The surface this nanobody covers is a mostly helical patch on an acyl carrier protein from Pseudonocardiaceae. It mixes hydrophobic side chains with acidic ones, and a proline-bearing loop lies at one edge.

The target: MTRMEHQETGTRVLELVQDFVTTADPDRTGPVPATATLDELGVDSLAFVDLLSLVERELGVEVPDEALPRIATVQDLVDHISSSPERDGTS

The starting nanobody: EVQLVESGGGVVQPGGSLRLSCVASRITVSSNNMAWYRQTPGNQRDWLATIYSSGYLLYADSVKGRFTVSRDNAKNTVYLQMNSLRPEDTALYYCRDVTNNYWGQGTLVTVSS

Predicted structure:
């Protein structure tokens, strides 16, 4: 279950990012690559705050301020959220 | 065939208010991310506001505090309440189902004395 929950969470983050980016730039077509930097996608510092708030609200997670400098790509965000200990079900 | 039909546009004086409606068919507005845009001739469409399926709201800085997005799920309708209108708000206003990438035909808002 943990591997499937990890993969499902990663998919949800990608979906939220896809929707967020295509909302801001309606002419963007095709999937947002997970390797893209948030900067390449036009997500500036104000938009990043909104994106984090969306992800935290939708997934019930918290991204601590200390993690923010390590989140440069979509995949970095996915990896951070997917590694939440609460989803692993350990005691 | 998904249809999004905007209405409520018209001519209003600066400082006035309008409420736009977007009635959807063949989709459920509460199950999709719905957004409002506007466009002036020769320019790209500017995003204004989104209501996410969860109910979470985001606004562009240019309209924050003046515009409010909402929805009525029983009527399958999304609204844009526009207050303190300015001449620069003159545009064709579009509703979009962002999740499925469907657009309405637009409703014209003219802010002029």
């Amino acid at each position: 279950m943990t591997r499937m929950e990890h993969q499902e969470t990663g998919t949800r983050v990608l979906e939220l990012v896809q929707d967020f980016v295509t909302t801001a730039d309606p002419d963007r077509t095709g999937p947002v690559p997970a390797t893209a930097t948030l900067d390449e996608l036009g997500v500036d510092s104000l938009a990043f705050v909104d994106l984090l708030s969306l992800v935290e609200r939708e997934l019930g997670v918290e991204v601590p301020d200390e993690a923010l400098p390590r989140i440069a790509t979509v995949q970095d965000l996915v990896d951070h959220i997917s590694s939440s200990p609460e989803r692993d079900g350990t005691s | 065939e998904v249809q999004l039909v905007e209405s409520g546009g018209g001519v209003v004086q600066p400082g006035g208010s309008l409420r736009l409606s977007c009635v959807a068919s063949r989709i459920t507005v509460s199950s999709n991310n719905m957004a409002w845009y506007r466009q002036t001739p020769g320019n790209q469409r500017d995003w204004l506001a989104t209501i996410y399926s969860s109910g979470y709201l985001l606004y562009a800085d240019s309209v924050k505090g003046r515009f409010t997005v909402s929805r009525d799920n029983a009527k399958n309708t999304v609204y844009l309440q526009m207050n303190s209108l300015r001449p620069e708000d003159t545009a064709l206003y579009y509703c979009r189902d962002v999740t499925n990438n469907y657009w309405g035909q637009g409703t014209l808002v003219t802010v002029s004395s």

Everything we say about structure and binding comes from computation, with no laboratory measurement behind it. Numbering runs sequentially along each chain and follows no antibody scheme.

At the outset, the binder's CDR1 reaches the target's Asp19, while CDR2 covers Phe20 and several residues from Asp50 to Glu58. CDR3 and the framework meet Thr22, Thr23, Pro26 and Asp27. Edits are always in the binder, and each mutant is compared with the parent sequence, the best design so far.

## Mutant 1: CDR2 and CDR3

We begin with L57I, L58F, V98I and N101G. The binder's Leu58 packs against the target's Phe20 and Asp50, and Val98 grazes Asp19, Thr22 and Thr23. Leu57 and Asn101 make no lasting contact. With these edits, the binder is predicted to grip far worse, and no reliable pose emerges. The larger ring at 58 may crowd the interface, but we cannot single out one edit.

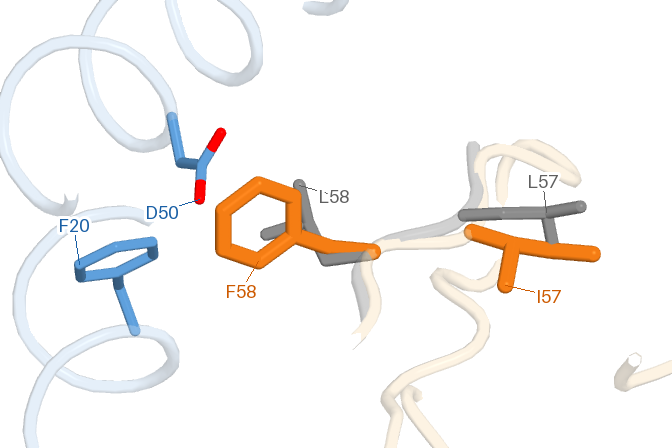
L58F and L57I overlaid on the parent's pose near the target's Phe20 and Asp50, with old side chains gray, new ones orange and target residues blue. These views use one predicted model apiece and draw its polar contacts as dashes; the discussion ignores those that don't recur across predictions.

## Mutant 2: position 54

S54E replaces a CDR2 serine that hydrogen-bonds to the target's Glu58. The computed effect on binding is strongly unfavorable. The complex is too uncertain to read, but two neighboring carboxylates would plausibly repel.

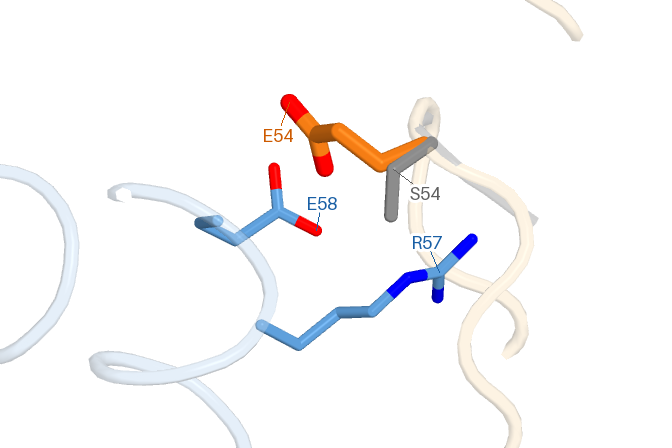
S54E overlaid on the parent's pose, with the target's Arg57 and Glu58.

## Mutant 3: position 33

N33T changes the CDR1 asparagine that hydrogen-bonds to the target's Asp19. In our screen, it is predicted to strengthen binding, and it joins the parent sequence.

Thr33 keeps the hydrogen bond and also packs against Asp19. Elsewhere in the binder, Val98 now packs on that aspartate, Thr99 hydrogen-bonds to it, and Ser54 gains a backbone hydrogen bond with the target's Glu58. The compact, branched threonine may let CDR3 settle closer.

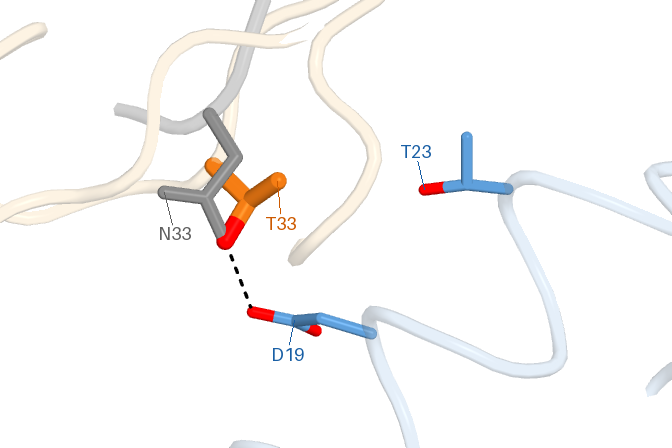
N33T beside the target's Asp19 and Thr23.

## Mutant 4: position 58

L58W puts tryptophan where leucine rests on the target's Phe20 and Asp50. Against the parent sequence, we expect a much poorer binder. No convincing pose is found, perhaps because the broad indole cannot fit where leucine does.

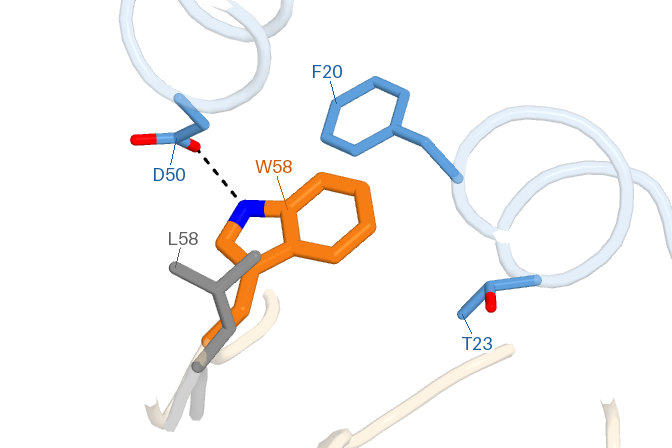
L58W with the target's Phe20, Thr23 and Asp50.

## Mutant 5: position 96

R96V removes a CDR3 arginine that hydrogen-bonds to the backbone of the target's Thr22 and packs on Pro26. The modelled consequence for complex formation is a large loss, with no dependable binding mode. Valine has neither the reach nor the hydrogen-bond donors of arginine, which likely matters here.

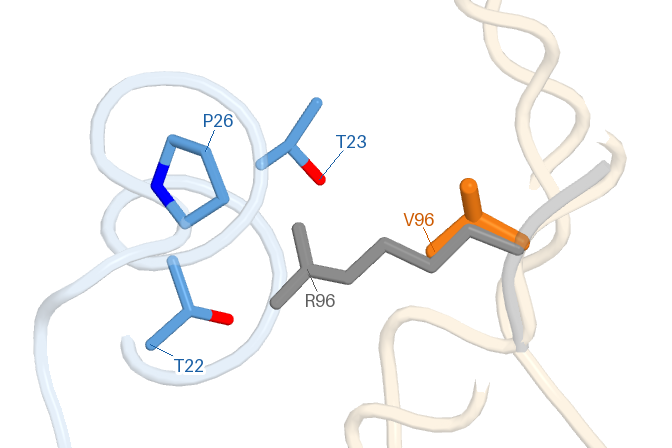
R96V overlaid on the parent's pose, with the target's Thr22, Thr23 and Pro26.

## Mutant 6: across CDR2

Now we combine Y52A, S54G, Y56S and L58M. Tyr52 packs on the target's Leu54, and Tyr56 on its Ser53, Leu54 and Arg57. The binder's Ser54 bonds to Glu58, and Leu58 meets Phe20 and Asp50. The predicted grip is far weaker, and the binder's placement is uncertain. Losing both rings probably strips away much of the packing, though the edits are not separated.

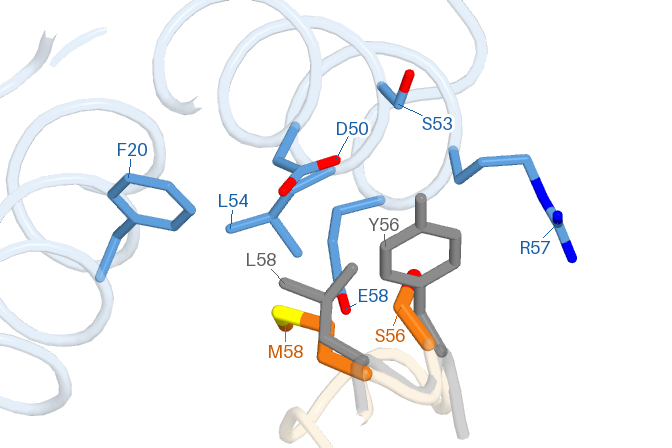
Y56S and L58M overlaid on the parent's pose, with target residues including Phe20, Leu54 and Arg57.

## Mutant 7: positions 50, 52, 56 and 96

The edits are T50H, Y52M, Y56F and R96N. Thr50, in CDR2, only brushes the target's Thr23. The two tyrosines cover its Leu54, and Arg96 holds Thr22 and Pro26. The computed effect is heavily unfavorable, leaving no pose we can trust. Shortening Arg96 could be enough, given what valine does there, but other edits may contribute.

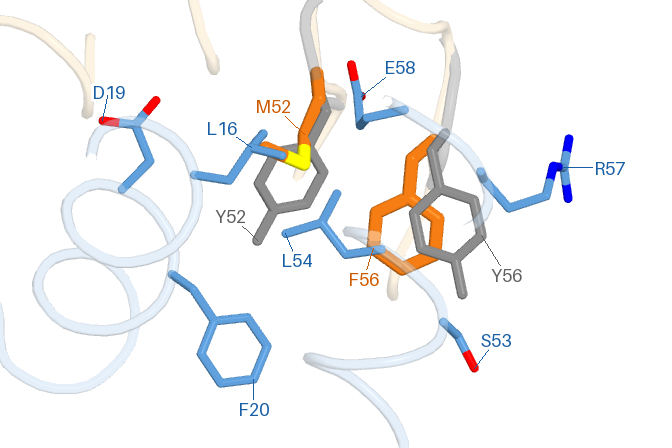
Y56F and Y52M overlaid on the parent's pose, with target residues including Phe20, Leu54 and Arg57.

## Mutant 8: position 56

Here Y56S comes alone, removing the ring that lies across the target's Ser53, Leu54 and Arg57. It is predicted to weaken binding sharply. We get no settled complex, and we infer that serine is too small and polar to cover this patch.

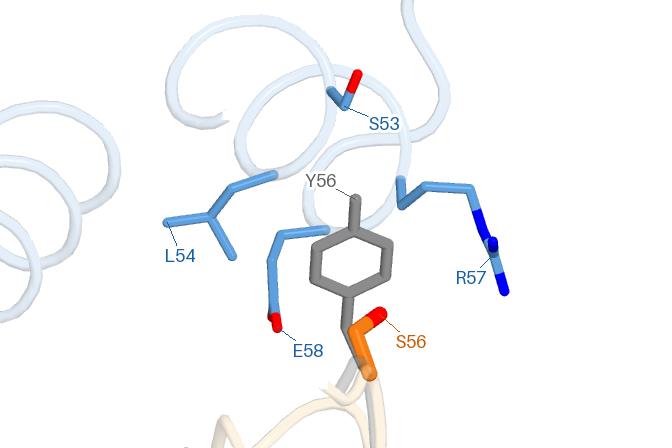
Y56S overlaid on the parent's pose, with the target's Ser53, Leu54, Arg57 and Glu58.

## Mutant 9: position 56 again

Y56F takes only the hydroxyl from that same tyrosine. We expect a better binder, and Phe56 enters the parent sequence. It packs on the same target residues, Ser53, Leu54 and Arg57, so the contacts do not explain the gain. Possibly a less polar ring is easier to bury.

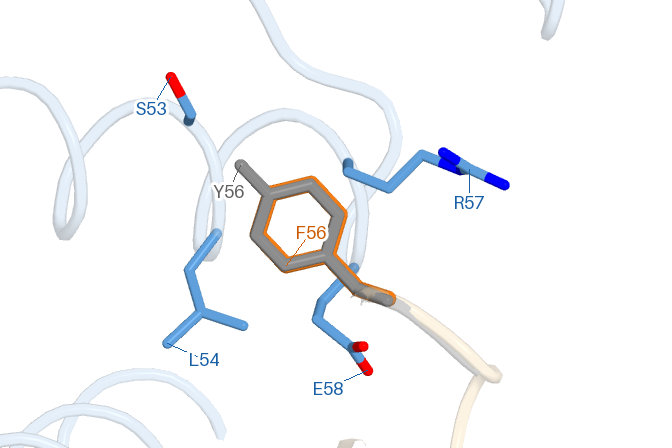
Y56F against the target's Ser53, Leu54, Arg57 and Glu58.

## Mutant 10: the ring at 56

F56V swaps that ring, with its packing on the target's Ser53, Leu54 and Arg57, for a short branched side chain. The predicted consequence is a loss. Val56 still packs on Leu54 and Arg57 and picks up Glu58, but leaves Ser53. In this setting it seems to replace only part of the ring's hydrophobic cover, and we keep Phe56.

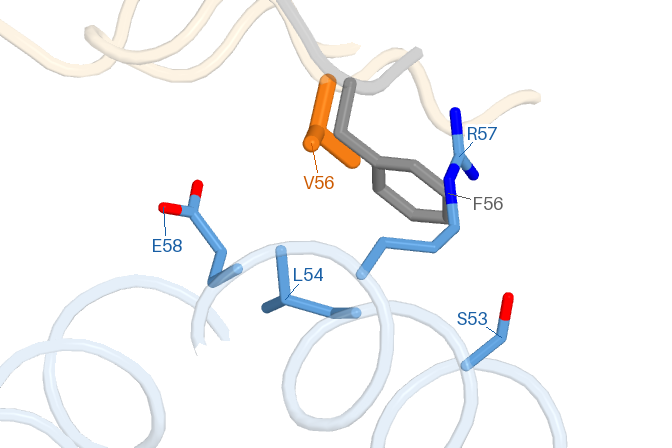
F56V against the target's Ser53, Leu54, Arg57 and Glu58.

## Mutant 11: position 50

T50E adds length and charge where threonine skims the target's Thr23. This binder is modelled as gripping far worse, without a credible pose. Glutamate may be too long for the space, and its charge may sit badly near the target's Asp19.

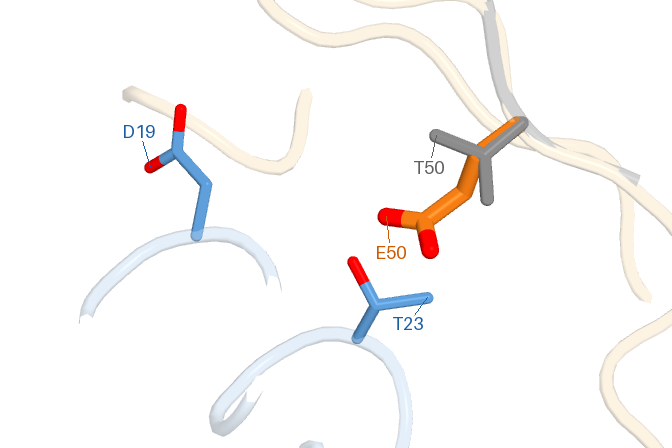
T50E overlaid on the parent's pose, with the target's Asp19 and Thr23.

## Mutant 12: back to position 33

T33N restores asparagine in place of the threonine that both bonds to and packs on the target's Asp19. The computed effect is unfavorable, so Thr33 stays. Asn33 keeps the hydrogen bond but not the packing, and the binder's Val98 and Thr99 lose their contacts with Asp19. This mirrors mutant 3, supporting the idea that threonine helps both loops gather around the aspartate.

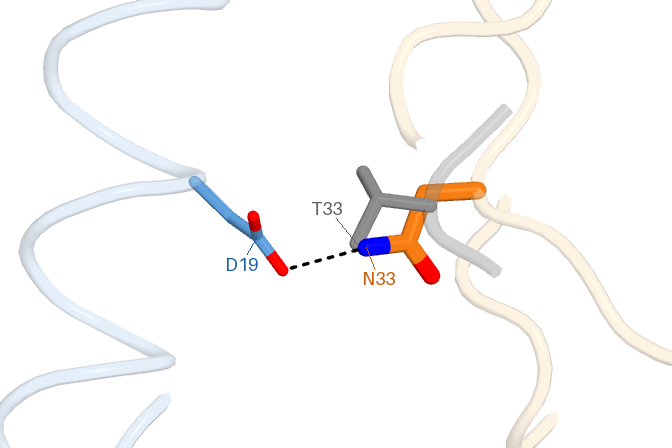
T33N beside the target's Asp19.

## Mutant 13: position 52

Y52L replaces the CDR2 tyrosine that packs on the target's Leu54. Our screen predicts much weaker binding and cannot place the binder with confidence. Hydrophobicity alone is apparently not enough; the flat ring, or its hydroxyl, may be needed.

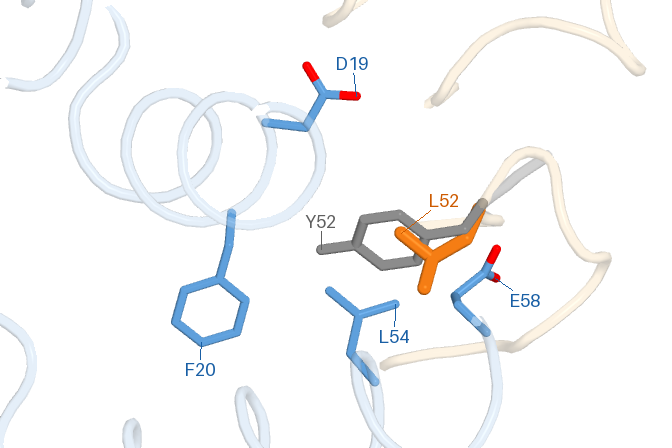
Y52L overlaid on the parent's pose, with the target's Asp19, Phe20, Leu54 and Glu58.

## Mutant 14: positions 52, 54, 56 and 98

Next come Y52I, S54K, F56H and V98L. Tyr52 and Phe56 pack on the target's Leu54, Ser54 bonds to its Glu58, and Val98 rests on Asp19 and Thr23. We expect a far poorer binder, and no clear pose appears. Lysine might pair with Glu58 in principle, but any benefit could be masked by the other edits, including the loss of Tyr52.

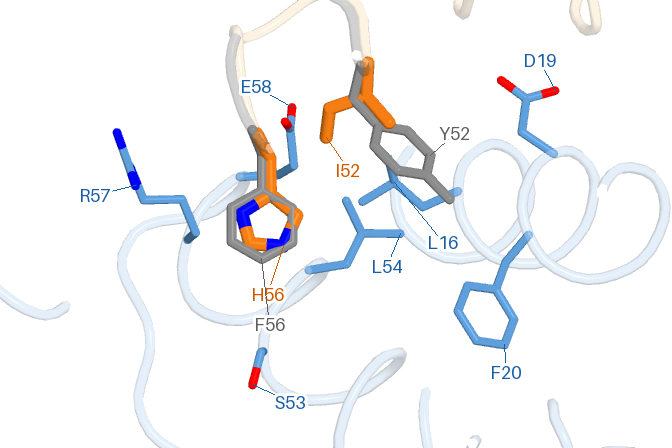
F56H and Y52I overlaid on the parent's pose, with target residues including Leu54, Arg57 and Glu58.

## Mutant 15: position 50 again

T50F places a ring where threonine lightly touches the target's Thr23. The modelled consequence is a large loss, with the complex unresolved. Since a charged and a hydrophobic replacement fare alike, size is the simplest explanation: a light contact need not mean spare room.

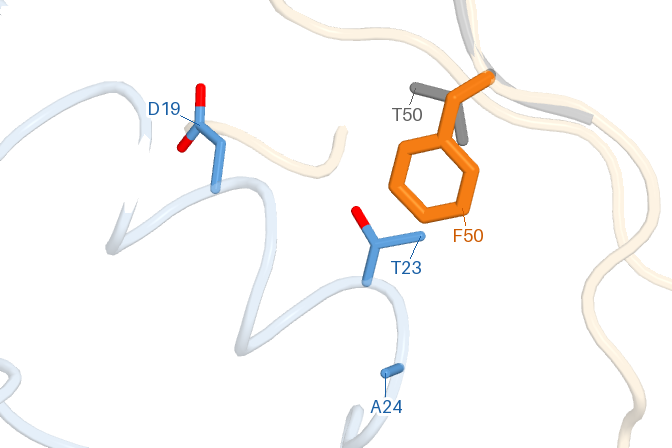
T50F overlaid on the parent's pose, with the target's Asp19, Thr23 and Ala24.

## Mutant 16: positions 52, 58, 98 and 101

This mutant carries Y52D, L58F, V98R and N101Q. Tyr52 meets the target's Leu54, Leu58 meets Phe20 and Asp50, and Val98 meets Asp19 and Thr23. Asn101 has no regular partner. The predicted grip is far worse, and the pose is unreliable. Aspartate at 52 would bring charge against a leucine, one of several possible causes.

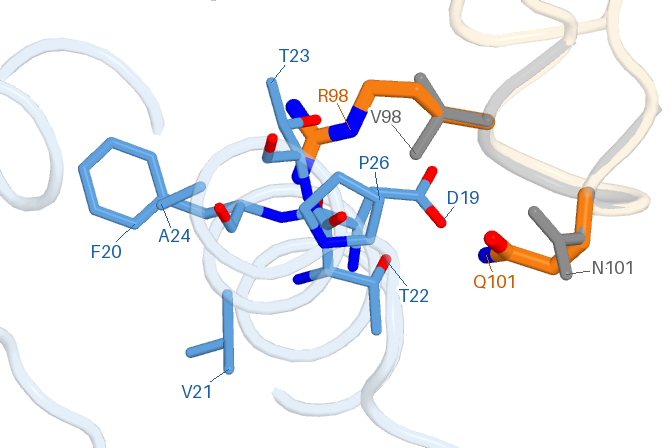
V98R and N101Q overlaid on the parent's pose, with target residues including Asp19, Thr22 and Thr23.

## Mutant 17: positions 56, 58, 96 and 99

Here we have F56Y, L58A, R96Y and T99P. Phe56 and Leu58 pack on the target's Leu54 and Phe20, respectively, among other residues. Arg96 holds Thr22 and Pro26, and Thr99 bonds to Asp19. The computed effect is strongly unfavorable, with no trustworthy complex. Tyr56 is compatible with the earlier poses, so suspicion falls mainly on the other edits, which remove packing and hydrogen-bond donors.

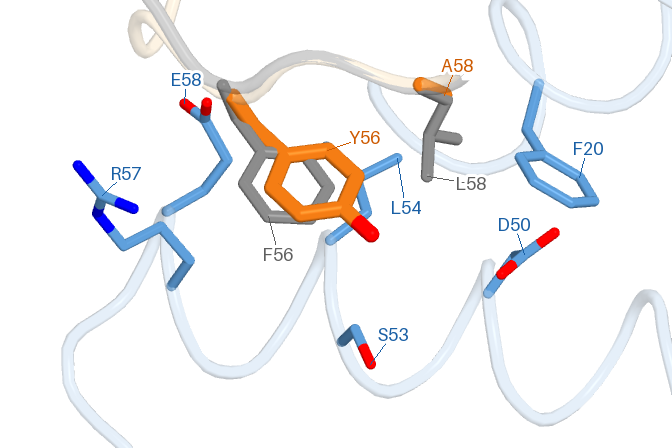
F56Y and L58A overlaid on the parent's pose, with target residues including Phe20, Asp50 and Leu54.

## Mutant 18: position 96 again

R96G deletes the side chain that reaches the target's Thr22 backbone and Pro26. Binding is predicted to weaken greatly, and the binder finds no definite position. As with valine, the lost reach and hydrogen bond are the likely cause, and glycine may also loosen CDR3.

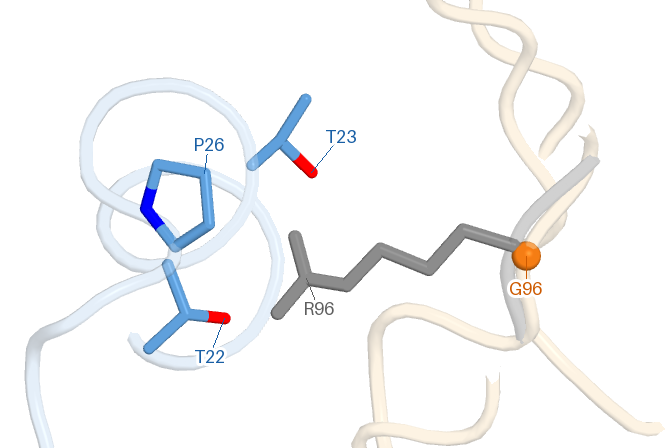
R96G overlaid on the parent's pose, with the target's Thr22, Thr23 and Pro26.

## Mutant 19: positions 54, 56, 57 and 99

The edits are S54G, F56V, L57T and T99S. Ser54 bonds to the target's Glu58, and Phe56 covers its Ser53, Leu54 and Arg57. Leu57 makes no steady contact, and Thr99 bonds to Asp19. Against the parent sequence, we expect a better binder, and all four edits are kept.

The binder's Gly54, Gly55 and Val56 now each make a backbone hydrogen bond with the target's Glu58. Val56 packs on Leu54, Arg57 and Glu58, and Tyr52 also reaches Glu58. Thr57 grazes Arg57, and Ser99 keeps the bond to Asp19. Meanwhile, Leu58 gives up its contact with Asp50, and Val98 its contact with Thr23.

F56V alone is predicted to hurt, so context matters. Glycine may let the loop curl around the glutamate, making the ring dispensable, but no mutant isolates that contribution.

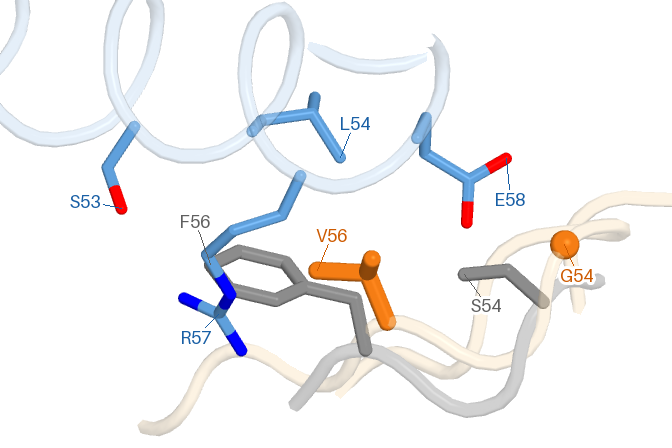
F56V and S54G with the target's Ser53, Leu54, Arg57 and Glu58.

## The resulting design

Mutant 19 is the best overall. It has a confidently modelled interface and is predicted to bind far better than the start, from which it differs by N33T, S54G, Y56V, L57T and T99S.

Its sequence: EVQLVESGGGVVQPGGSLRLSCVASRITVSSNTMAWYRQTPGNQRDWLATIYSGGVTLYADSVKGRFTVSRDNAKNTVYLQMNSLRPEDTALYYCRDVSNNYWGQGTLVTVSS

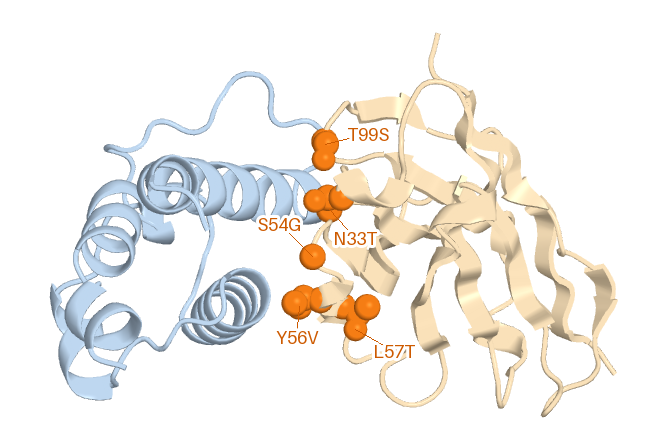
The whole complex, with the target pale blue, the binder pale orange and side chains that differ from the start as orange spheres.

So what does this target want? The predictions favor neutral hydrogen-bond partners around two of its acids. Asp19 takes the binder's Thr33 and a small hydroxyl residue at 99, with Val98 packed alongside. Glu58 takes the backbone of binder residues 54 to 56, while the binder's Ser53 bonds to the target's Arg12.

Over the target's Leu54 and Phe20, they favor Tyr52, Leu58 and a hydrophobic residue at 56: phenylalanine in the earlier loop, or valine together with the edits of mutant 19. At the other edge, they favor the long Arg96 reaching Thr22 and Pro26, with framework Tyr37 and Trp47 on Thr23 and Trp103 on Pro26.

The same predictions argue against larger side chains at binder position 50, tryptophan at 58, glutamate at 54, serine at 56, and giving up Tyr52 or Arg96.